# Mutating an antibody Fv against a Kribbella polyketide cyclase family protein

The target was a polyketide cyclase/dehydrase/lipid transport protein from Kribbella, or possibly one domain of it.

Target sequence: MAVADVSFARVVPFLTAERAAVVLGVDQANPAGVVVEADPGHRTVGMHGQYWYRGDYSFAEHPGGTLVTYRITNISGQPDALIKVWQRKVLRRQQQDVEAFAAALPEPNQLGWSVR

Starting Fv: VH: QVQLVQSGGEVKKPGASVKVSCKASGYGFIMVSISWVRQAPGQGLEWMGWIIMHNGDTNYEQKFQGRVTMTTDTSTGTAYMELRSLTSDDTAVYYCARSQVNYDPPGPIHILYVWGQGTTVTVSS VL: DIQLTQSPDSLAVSLGERATINCKSSQSLYDPFPKKNFLAWYQQKPGQPPKLLIYWASDRYSGVPDRFSGSGSGTDFTLTISSLQAEDVAVYYCQQYYTELLTFGGGTKVDIK

Folding the sequences together gives this model.
């Protein structure tokens, strides 16, 4: 998990699939089949591939700004033993990924995206 | 919508180094990788390596191991490729190309769906 | 490394006729878990960067005309231009992304006869 330098109140309006996709760098033209989703009621944005991977970023209030938690879920319907090698690769990078996401929230233009 | 803009062409002497930049616009970089591909005059495409934008993880083709360094500046969304100890055989157009990082098997998927305009590097004495 | 061999090195085809380009891989690019072949095709016109035509061996990328189709599985792949147009004069490359070490085929130059 990581703390973003932006208040929770300022994050809430950004909990849309469109805004999350820009932060993540997932565009509509991507041929890899990565899909971005948002669940504002559960304060979550996430992405999934077409097979096993689902990653969800959850948001909560924190004295330093916004607490960001990143959860990885196996959605293939197959036992974890079949995906363990790929799952371990993603888990090795999990802390770096959540830190990058949290760092992107306060200053959207610093990532080369526009705010409307 | 996503565009890659590369730095301008360069003329170098043998033994020098070159550093080419590739700036993406429009989107963040968490789930983005950049490949570097070169093409000598009249030749085919030669993959040099890739870099994961947000964490700097790299994978280099064996031919370039030890001579190439790929880096990122996440504050500007820029990828860099530095090639050292240049010879005339390194005269080529150098392209950057964007892929979407996807963690589905067998791992990161490197389909090069957006390409920069290319940077011509000429190595001559 | 996975080697990709394209054939022919060049071909000349009359306007409106079929052009066929082959790509052979030194090992299978098929993975039964996603049930996909990890092969892409690119077009490069003179003086331009390459552009993506086909991915997953047979899926047409957005904006690519219907006359372009990809086929094959495992080690043998084909790009077909069903009715060659003047703007299709280019060099065509296959590329594998089955491993983290990407490779390209040697290219096939397509010209008008």
């Amino acid at each position: 998990m990581a703390v973003a330098d932006v208040s929770f109140a300022r994050v809430v309006p950004f909990l849309t699939a469109e805004r999350a996709a820009v932060v993540l760098g997932v565009d509509q033209a991507n041929p890899a089949g990565v899909v971005v989703e948002a669940d504002p009621g559960h304060r979550t944005v996430g992405m999934h591939g077409q097979y096993w991977y689902r990653g969800d970023y959850s948001f909560a209030e924190h004295p330093g700004g916004t607490l960001v938690t990143y959860r990885i879920t196996n959605i293939s319907g197959q036992p974890d033993a079949l995906i363990k090698v790929w799952q371990r690769k993603v888990l090795r990078r999990q802390q770096q990924d959540v830190e990058a996401f949290a760092a992107a929230l306060p200053e959207p233009n610093q990532l080369g995206w526009s705010v409307r | 919508q996503v565009q890659l803009v590369q730095s301008g062409g360069e003329v170098k002497k043998p033994g020098a180094s070159v550093k080419v930049s590739c700036k993406a616009s429009g989107y963040g970089f968490i789930m983005v990788s950049i490949s570097w591909v070169r093409q000598a005059p009249g030749q085919g495409l030669e993959w040099m390596g890739w870099i994961i934008m947000h964490n700097g993880d790299t994978n280099y083709e064996q031919k370039f191991q030890g001579r190439v360094t790929m880096t990122t500046d996440t504050s500007t969304g820029t990828a860099y490729m530095e090639l050292r100890s240049l010879t005339s055989d390194d005269t080529a157009v150098y392209y950057c190309a964007r892929s979407q990082v996807n963690y589905d098997p067998p791992g990161p998927i490197h389909i090069l769906y957006v390409w920069g305009q290319g940077t011509t590097v000429t190595v001559s004495s | 490394d996975i080697q990709l061999t394209q054939s022919p090195d060049s071909l000349a085809v009359s306007l409106g006729e079929r052009a066929t380009i082959n790509c052979k891989s030194s090992q299978s690019l098929y993975d039964p878990f996603p049930k996909k072949n990890f092969l892409a095709w690119y077009q490069q016109k003179p003086g331009q960067p390459p552009k993506l035509l086909i991915y997953w061996a047979s899926d047409r990328y957005s904006g690519v005309p219907d006359r372009f189709s990809g086929s094959g599985s495992g080690t043998d792949f084909t790009l077909t231009i069903s009715s060659l147009q003047a703007e299709d004069v280019a060099v065509y490359y296959c590329q594998q992304y089955y491993t983290e070490l990407l490779t390209f085929g040697g290219g096939t130059k397509v010209d008008i006869k």

The site included target V22 to V34, the strands and loop from M47 to Y53, and helical residues such as W86, V90, D97 and F101. Nothing was tested at the bench: all structures and effects on binding were computed predictions.

Numbering is sequential along each chain. Binder residues carry VH or VL, and residues without a chain label belong to the target. Each design was built on the incumbent, the best design so far.

## Design 1: VH G28Q + I30L + R98E

In CDR-H1, VH G28 and VH I30 made backbone hydrogen bonds to V22 and L24, respectively. VH R98 in CDR-H3 bonded to the G25 backbone and formed a salt bridge with D27. The short version for this design: likely worse binding.

All those bonds disappeared, and VH Q28 and VH L30 shifted toward N109 and Q110. VH E98 put negative charge beside D27, so repulsion and a displaced CDR-H1 were both plausible causes.

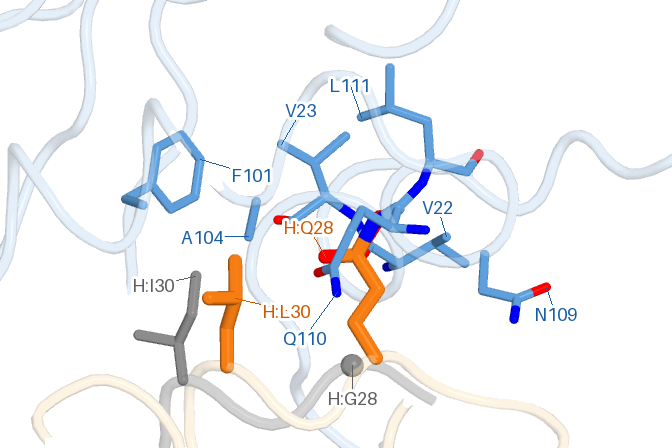
VH I30L + G28Q near target V22, F101, N109 and Q110, with old side chains gray, new ones orange and target residues blue. Each close-up shows one of several predicted models, with close polar atoms joined by dashes; the text counts only contacts that most of the models share.

## Design 2: VH N55Q + Q100S + Y113Q

VH N55 in CDR-H2 hydrogen-bonded to Q96. In CDR-H3, VH Q100 touched V26, N30, A32 and V34, while VH Y113 bonded to D27 and lay against P31. The variant was expected to bind about as well as the incumbent and was not kept.

VH Q55 met R93, VH S100 bonded to the G25 and D27 backbone, and VH Q113 retained the D27 bond. New polar contacts may have offset lost packing.

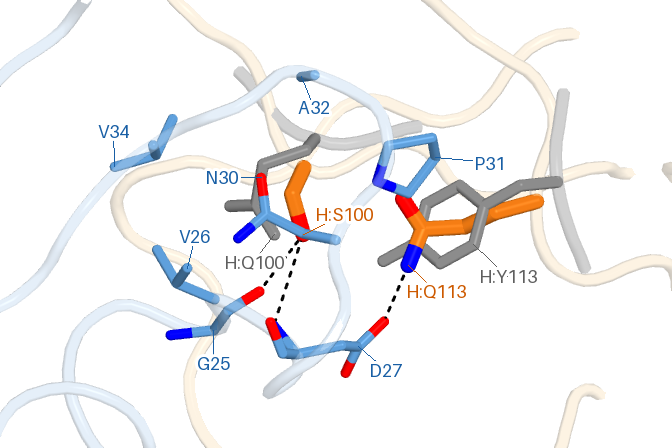
VH Q100S + Y113Q with target G25, D27, P31 and V34.

## Design 3: VH M31K + VL P34E

VH M31 in CDR-H1 nestled against L24, V26 and M47, while VL P34 in CDR-L1 grazed Y51. Following these mutations, predicted binding was about as strong as before, and the incumbent stayed.

VH K31 gained a salt bridge with D97 and hydrogen bonds to Y53 and Y70, but VH H54 and VH Y103 lost their bonds to D97. The lysine seemingly just replaced that acid's existing partners.

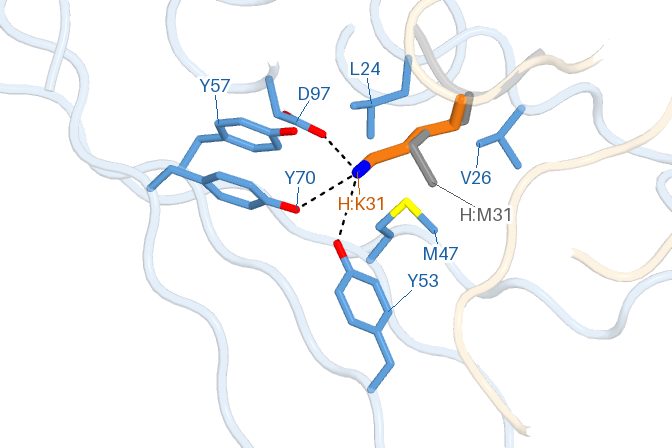
VH M31K with target L24, M47, Y53, Y70 and D97.

## Design 4: VH Y27E + VL F33L

VH Y27 in CDR-H1 covered A21, V22 and G25 to D27, and VL F33 in CDR-L1 touched Y51, I83 and W86. Compared with the incumbent, this design showed a gain in predicted affinity and replaced it.

VH E27 kept only V22, and VL L33 kept Y51 and W86. Hydrogen bonds appeared between VH Q100 and the D27 backbone, and between the VH P106 backbone and W86. Smaller neighbors may have let CDR-H3 settle better, though neither mutation was tested alone.

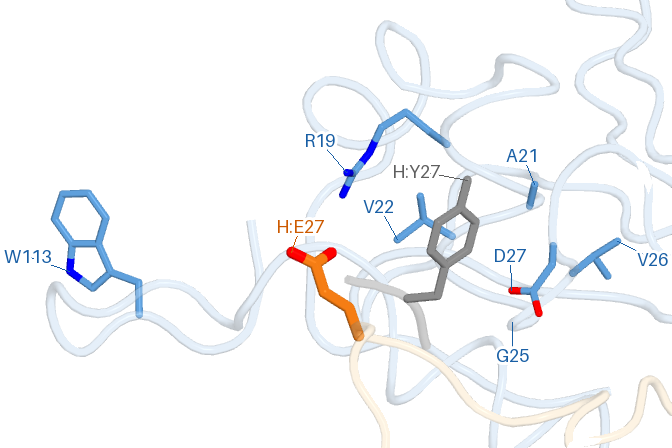
VH Y27E with target A21, V22, G25, V26 and D27.

## Design 5: VH H54W + P105V

VH H54 in CDR-H2 bonded to D97 and touched A100, while VH P105 in CDR-H3 rested against Y51 and W86. The mutations were predicted to leave the Fv less able to bind and were dropped.

VH W54 lay along Q96, D97 and A100 without the hydrogen bond. VH V105 only skimmed W52 and W86, and VH P106 lost its bond to W86. Removing proline's rigid ring may have loosened the loop tip.

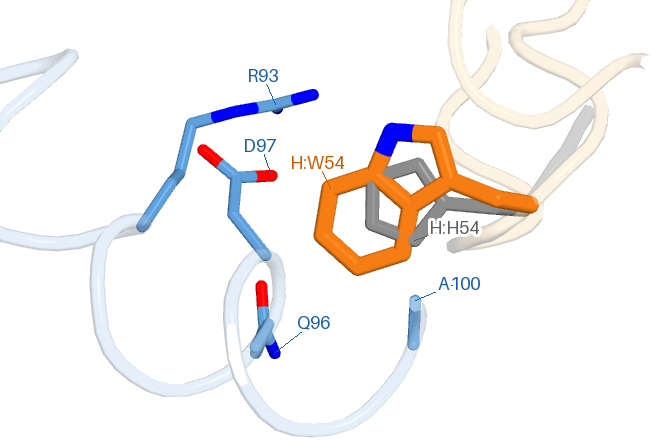
VH H54W with target R93, Q96, D97 and A100.

## Design 6: VH Y103F

VH Y103 in CDR-H3 bonded to W52 through its backbone and sat against Y53, V90 and R93. Relative to the incumbent, modelled binding improved, and VH Y103F was carried forward.

Phenylalanine kept those contacts and added packing with W52, while VH I30 gained a backbone bond to R93. The tyrosine's starting hydrogen bond to D97 was already absent in the incumbent, so shedding the hydroxyl probably spared the cost of burying an unpaired polar group.

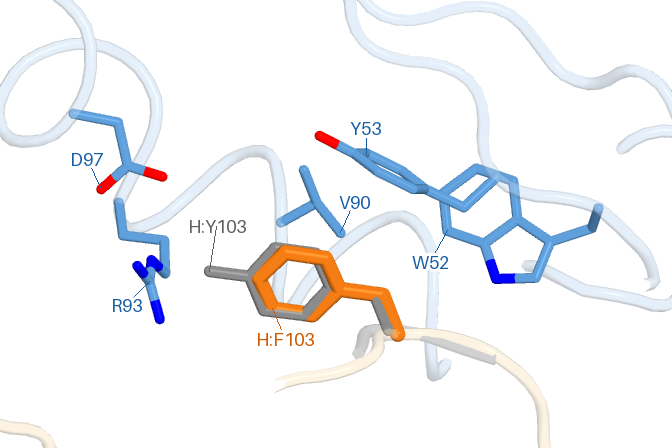
VH Y103F with target W52, Y53, V90, R93 and D97.

## Design 7: VH E27K + F103E

VH E27 touched V22, and VH F103 occupied the pocket formed by W52, Y53, V90 and R93. In short, binding was likely worse, and the incumbent stood.

VH K27 moved to V115. VH E103 formed a salt bridge with R93 but stopped packing against W52 and Y53. The ion pair probably did not repay the lost aromatic contact, although the charge reversal at VH 27 may also have contributed.

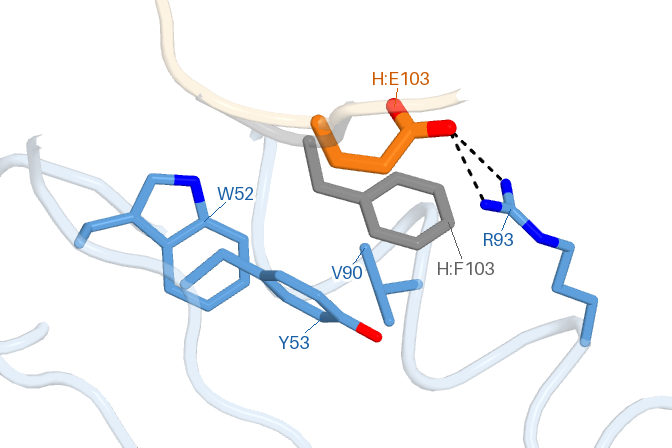
VH F103E with target W52, Y53, V90 and R93.

## Design 8: VH F103L + P106L + I109L

Within CDR-H3, VH F103 filled its pocket, the VH P106 backbone bonded to W86, and VH I109 brushed A32. The variant was expected to bind less tightly than the incumbent and was set aside.

VH L103 retained only V90. VH L106 touched W86 without the hydrogen bond, and VH L109 closed on A32. These nonpolar contacts apparently could not make up for a less well filled pocket and an altered loop.

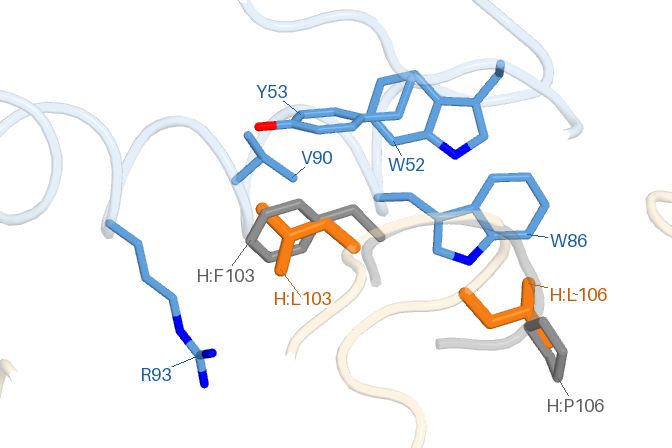
VH F103L + P106L with target W52, Y53, W86, V90 and R93.

## Design 9: VH I52T + P105L

VH I52 in CDR-H2 just reached R93, and VH P105 leaned on W86. Following these mutations, the Fv was predicted to bind more weakly, so neither was kept.

VH T52 remained marginal, while VH L105 made only glancing contact with W52 and W86. Like valine before it, leucine failed to reproduce proline's fit against W86, which suggested that shape mattered more here than hydrophobicity.

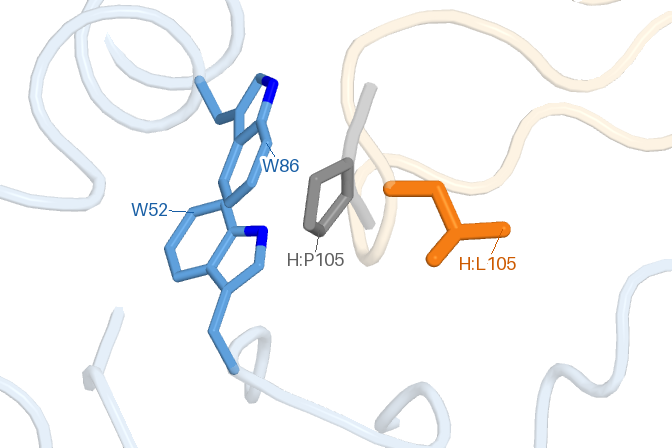
VH P105L with target W52 and W86.

## Design 10: VH E27P + F103L + P106Q

VH E27 contacted V22, VH F103 lay among W52, Y53, V90 and R93, and VH P106 bonded to W86. Against the incumbent, this design showed a large loss of predicted affinity and was discarded.

VH P27 scarcely met V22, VH L103 lost packing with W52 and R93, and VH Q106 gave up the W86 bond. VH I30 also lost its bond to R93. Weakening CDR-H1 and CDR-H3 together could explain the size of the loss.

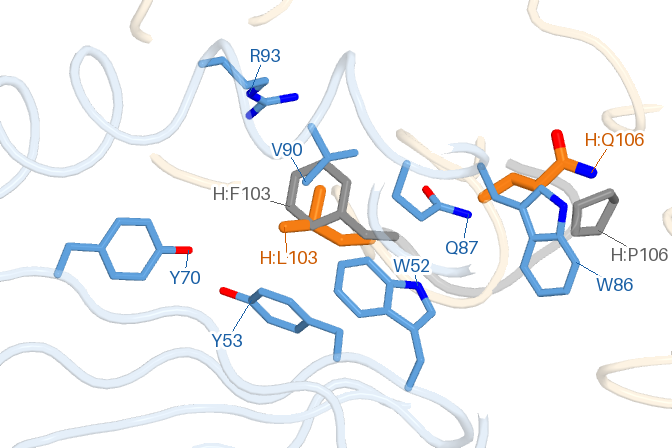
VH F103L + P106Q with target W52, Y53, W86, Q87 and R93.

## Design 11: VH H110L

VH H110 in CDR-H3 had no consistent contact with the target. The mutation was predicted to leave the Fv about as able to bind, and the incumbent remained.

Leucine found no lasting partner either, so this position probably contributed little to the interface.

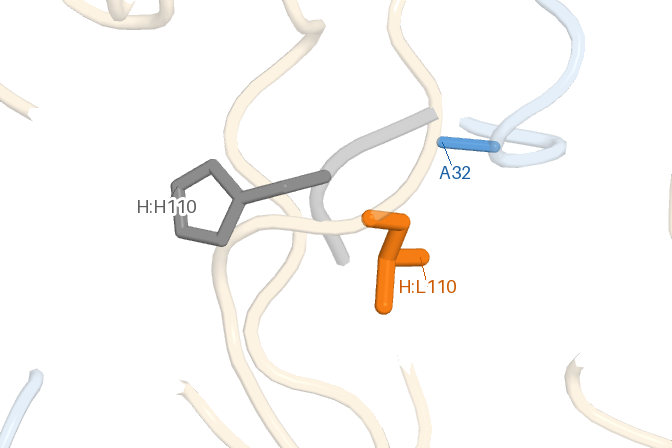
VH H110L with target A32.

## Design 12: VH P108I

VH P108 in CDR-H3 lightly touched K89. Relative to the incumbent, computed binding persisted essentially unchanged, and the mutation was not adopted.

Isoleucine made no persistent contact. Unlike VH P105, this proline appeared to have little packing to lose.

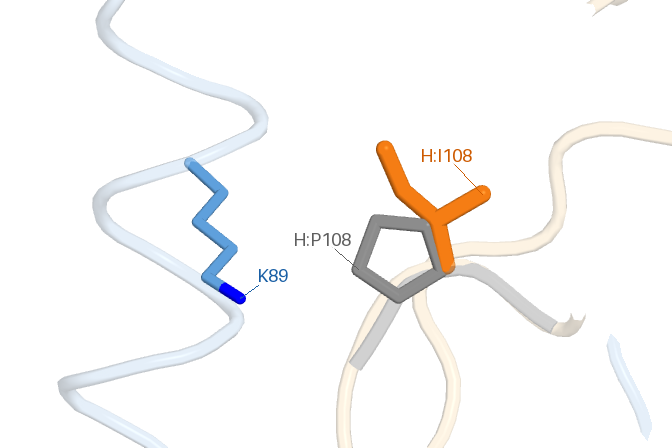
VH P108I with target K89.

## Design 13: VH Q100R + F103M + P106Y

VH Q100 bonded to the G25 and D27 backbone amid V26, N30, A32 and V34. VH F103 held its pocket, and VH P106 bonded to W86. The short version here: likely far worse binding, with the incumbent retained.

The complex could not be modelled with confidence, so no contacts were available to explain the result. Crowding by the larger arginine and tyrosine was one possibility.

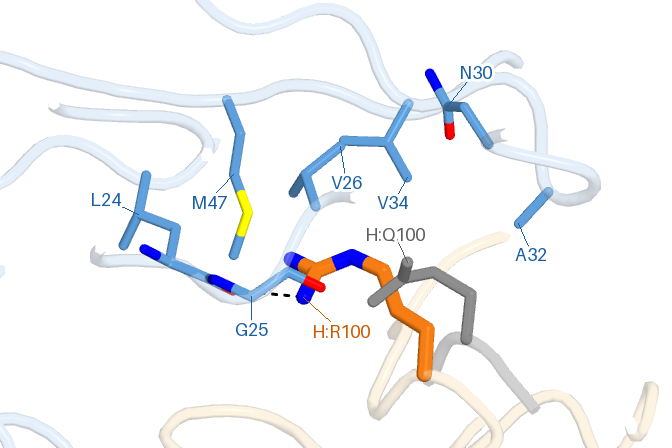
VH Q100R with target G25, V26, N30, A32 and V34.

## Design 14: VH G28L + D104T + G107T

VH G28 paired with the V22 backbone. In CDR-H3, VH D104 bonded to the backbone of Q50, Y51 and W52, and VH G107 grazed W86 and K89. The variant was expected to bind far less tightly than the incumbent and was rejected.

VH L28 shifted to A104, and VH I30 lost its backbone bond to L24. VH T104 no longer hydrogen-bonded to the target loop. Bulk probably disrupted the CDR-H1 pairing, while threonine seemed a poor substitute for a carboxylate that could accept bonds from successive amides.

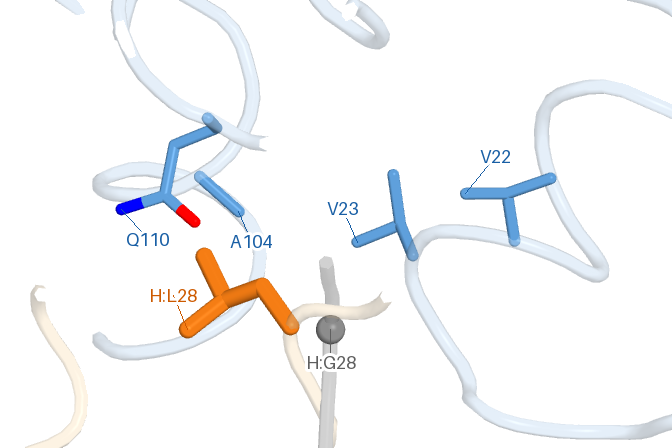
VH G28L with target V22, V23, A104 and Q110.

## Design 15: VH E27S + VH H54L + VL Y55M

VH E27 touched V22, VH H54 bonded to R93 and D97, and framework residue VL Y55 rested on P31. Following these mutations, the Fv was predicted to bind more strongly and became the incumbent.

VH S27 made only light contacts, VH L54 lay against R93, Q96 and D97, and VL M55 kept P31. VH D104 gained a bond to the Y53 backbone, although VH Q100 lost its hydrogen bonds. Leucine may have suited the helix's aliphatic side-chain stems, but the contacts neither clearly explained the gain nor singled out one mutation.

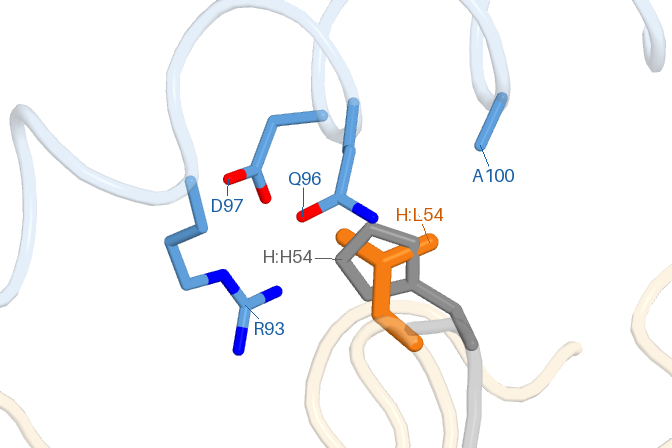
VH H54L with target R93, Q96, D97 and A100.

## Design 16: VH G28S + F29W

VH G28 held its backbone bond to V22, and VH F29 skimmed V23, L24 and G25. Compared with the incumbent, this design showed a large drop in predicted affinity and was not kept.

VH S28 bonded to the V23 backbone instead, VH W29 reached Q110, and VH I30 lost its bonds to L24 and R93. As in the other designs that replaced this glycine, CDR-H1 appeared to slip out of register.

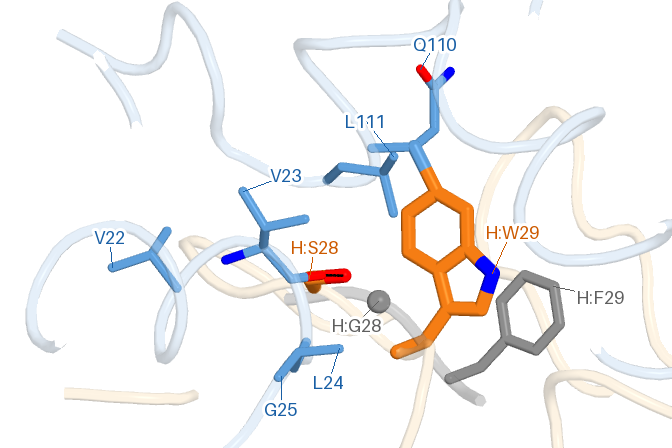
VH G28S + F29W with target V22, V23, L24, Q110 and L111.

## The final incumbent

Design 15 was the best overall, with a confidently modelled interface and far better predicted binding than the start. Its net mutations were VH Y27S + H54L + Y103F and VL F33L + Y55M.

Final Fv: VH: QVQLVQSGGEVKKPGASVKVSCKASGSGFIMVSISWVRQAPGQGLEWMGWIIMLNGDTNYEQKFQGRVTMTTDTSTGTAYMELRSLTSDDTAVYYCARSQVNFDPPGPIHILYVWGQGTTVTVSS VL: DIQLTQSPDSLAVSLGERATINCKSSQSLYDPLPKKNFLAWYQQKPGQPPKLLIMWASDRYSGVPDRFSGSGSGTDFTLTISSLQAEDVAVYYCQQYYTELLTFGGGTKVDIK

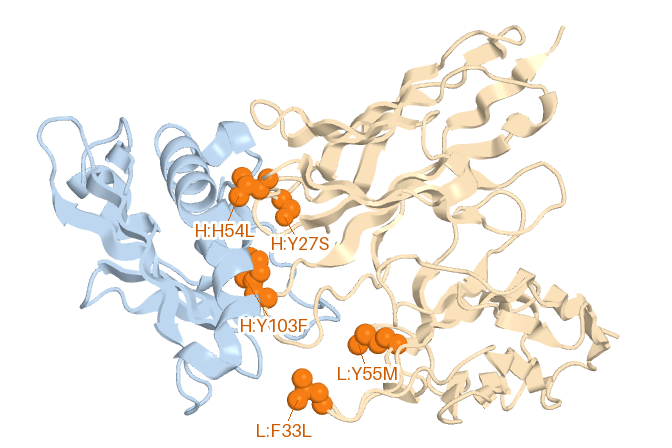
The whole final complex, with the target pale blue, the binder pale orange and side chains that differ from the start as orange spheres.

## What the target wanted from a binder

The predictions favored a CDR-H1 paired backbone to backbone with target V22 and L24, with glycine at VH 28 and hydrophobic VH I30 and VH M31 covering V23, L24, M47 and F101.

In CDR-H3, they favored positive VH R98 beside D27, phenylalanine at VH 103 against Y53, V90 and R93, the VH D104 carboxylate along the Q50 to Y53 backbone, and prolines at VH 105 and 106 near W86. Only the preference for phenylalanine over tyrosine was isolated; the rest were inferred from combined mutations and contacts.

Around this core, the favored designs carried non-aromatic residues at VH 27, VH 54, VL 33 and VL 55, while VH 108 and 110 tolerated the substitutions tried. The predictions disfavored designs that added a side chain at VH 28, put an acid at VH 98, removed the aromatic ring at VH 103, or replaced the aspartate and prolines at VH 104 to 106.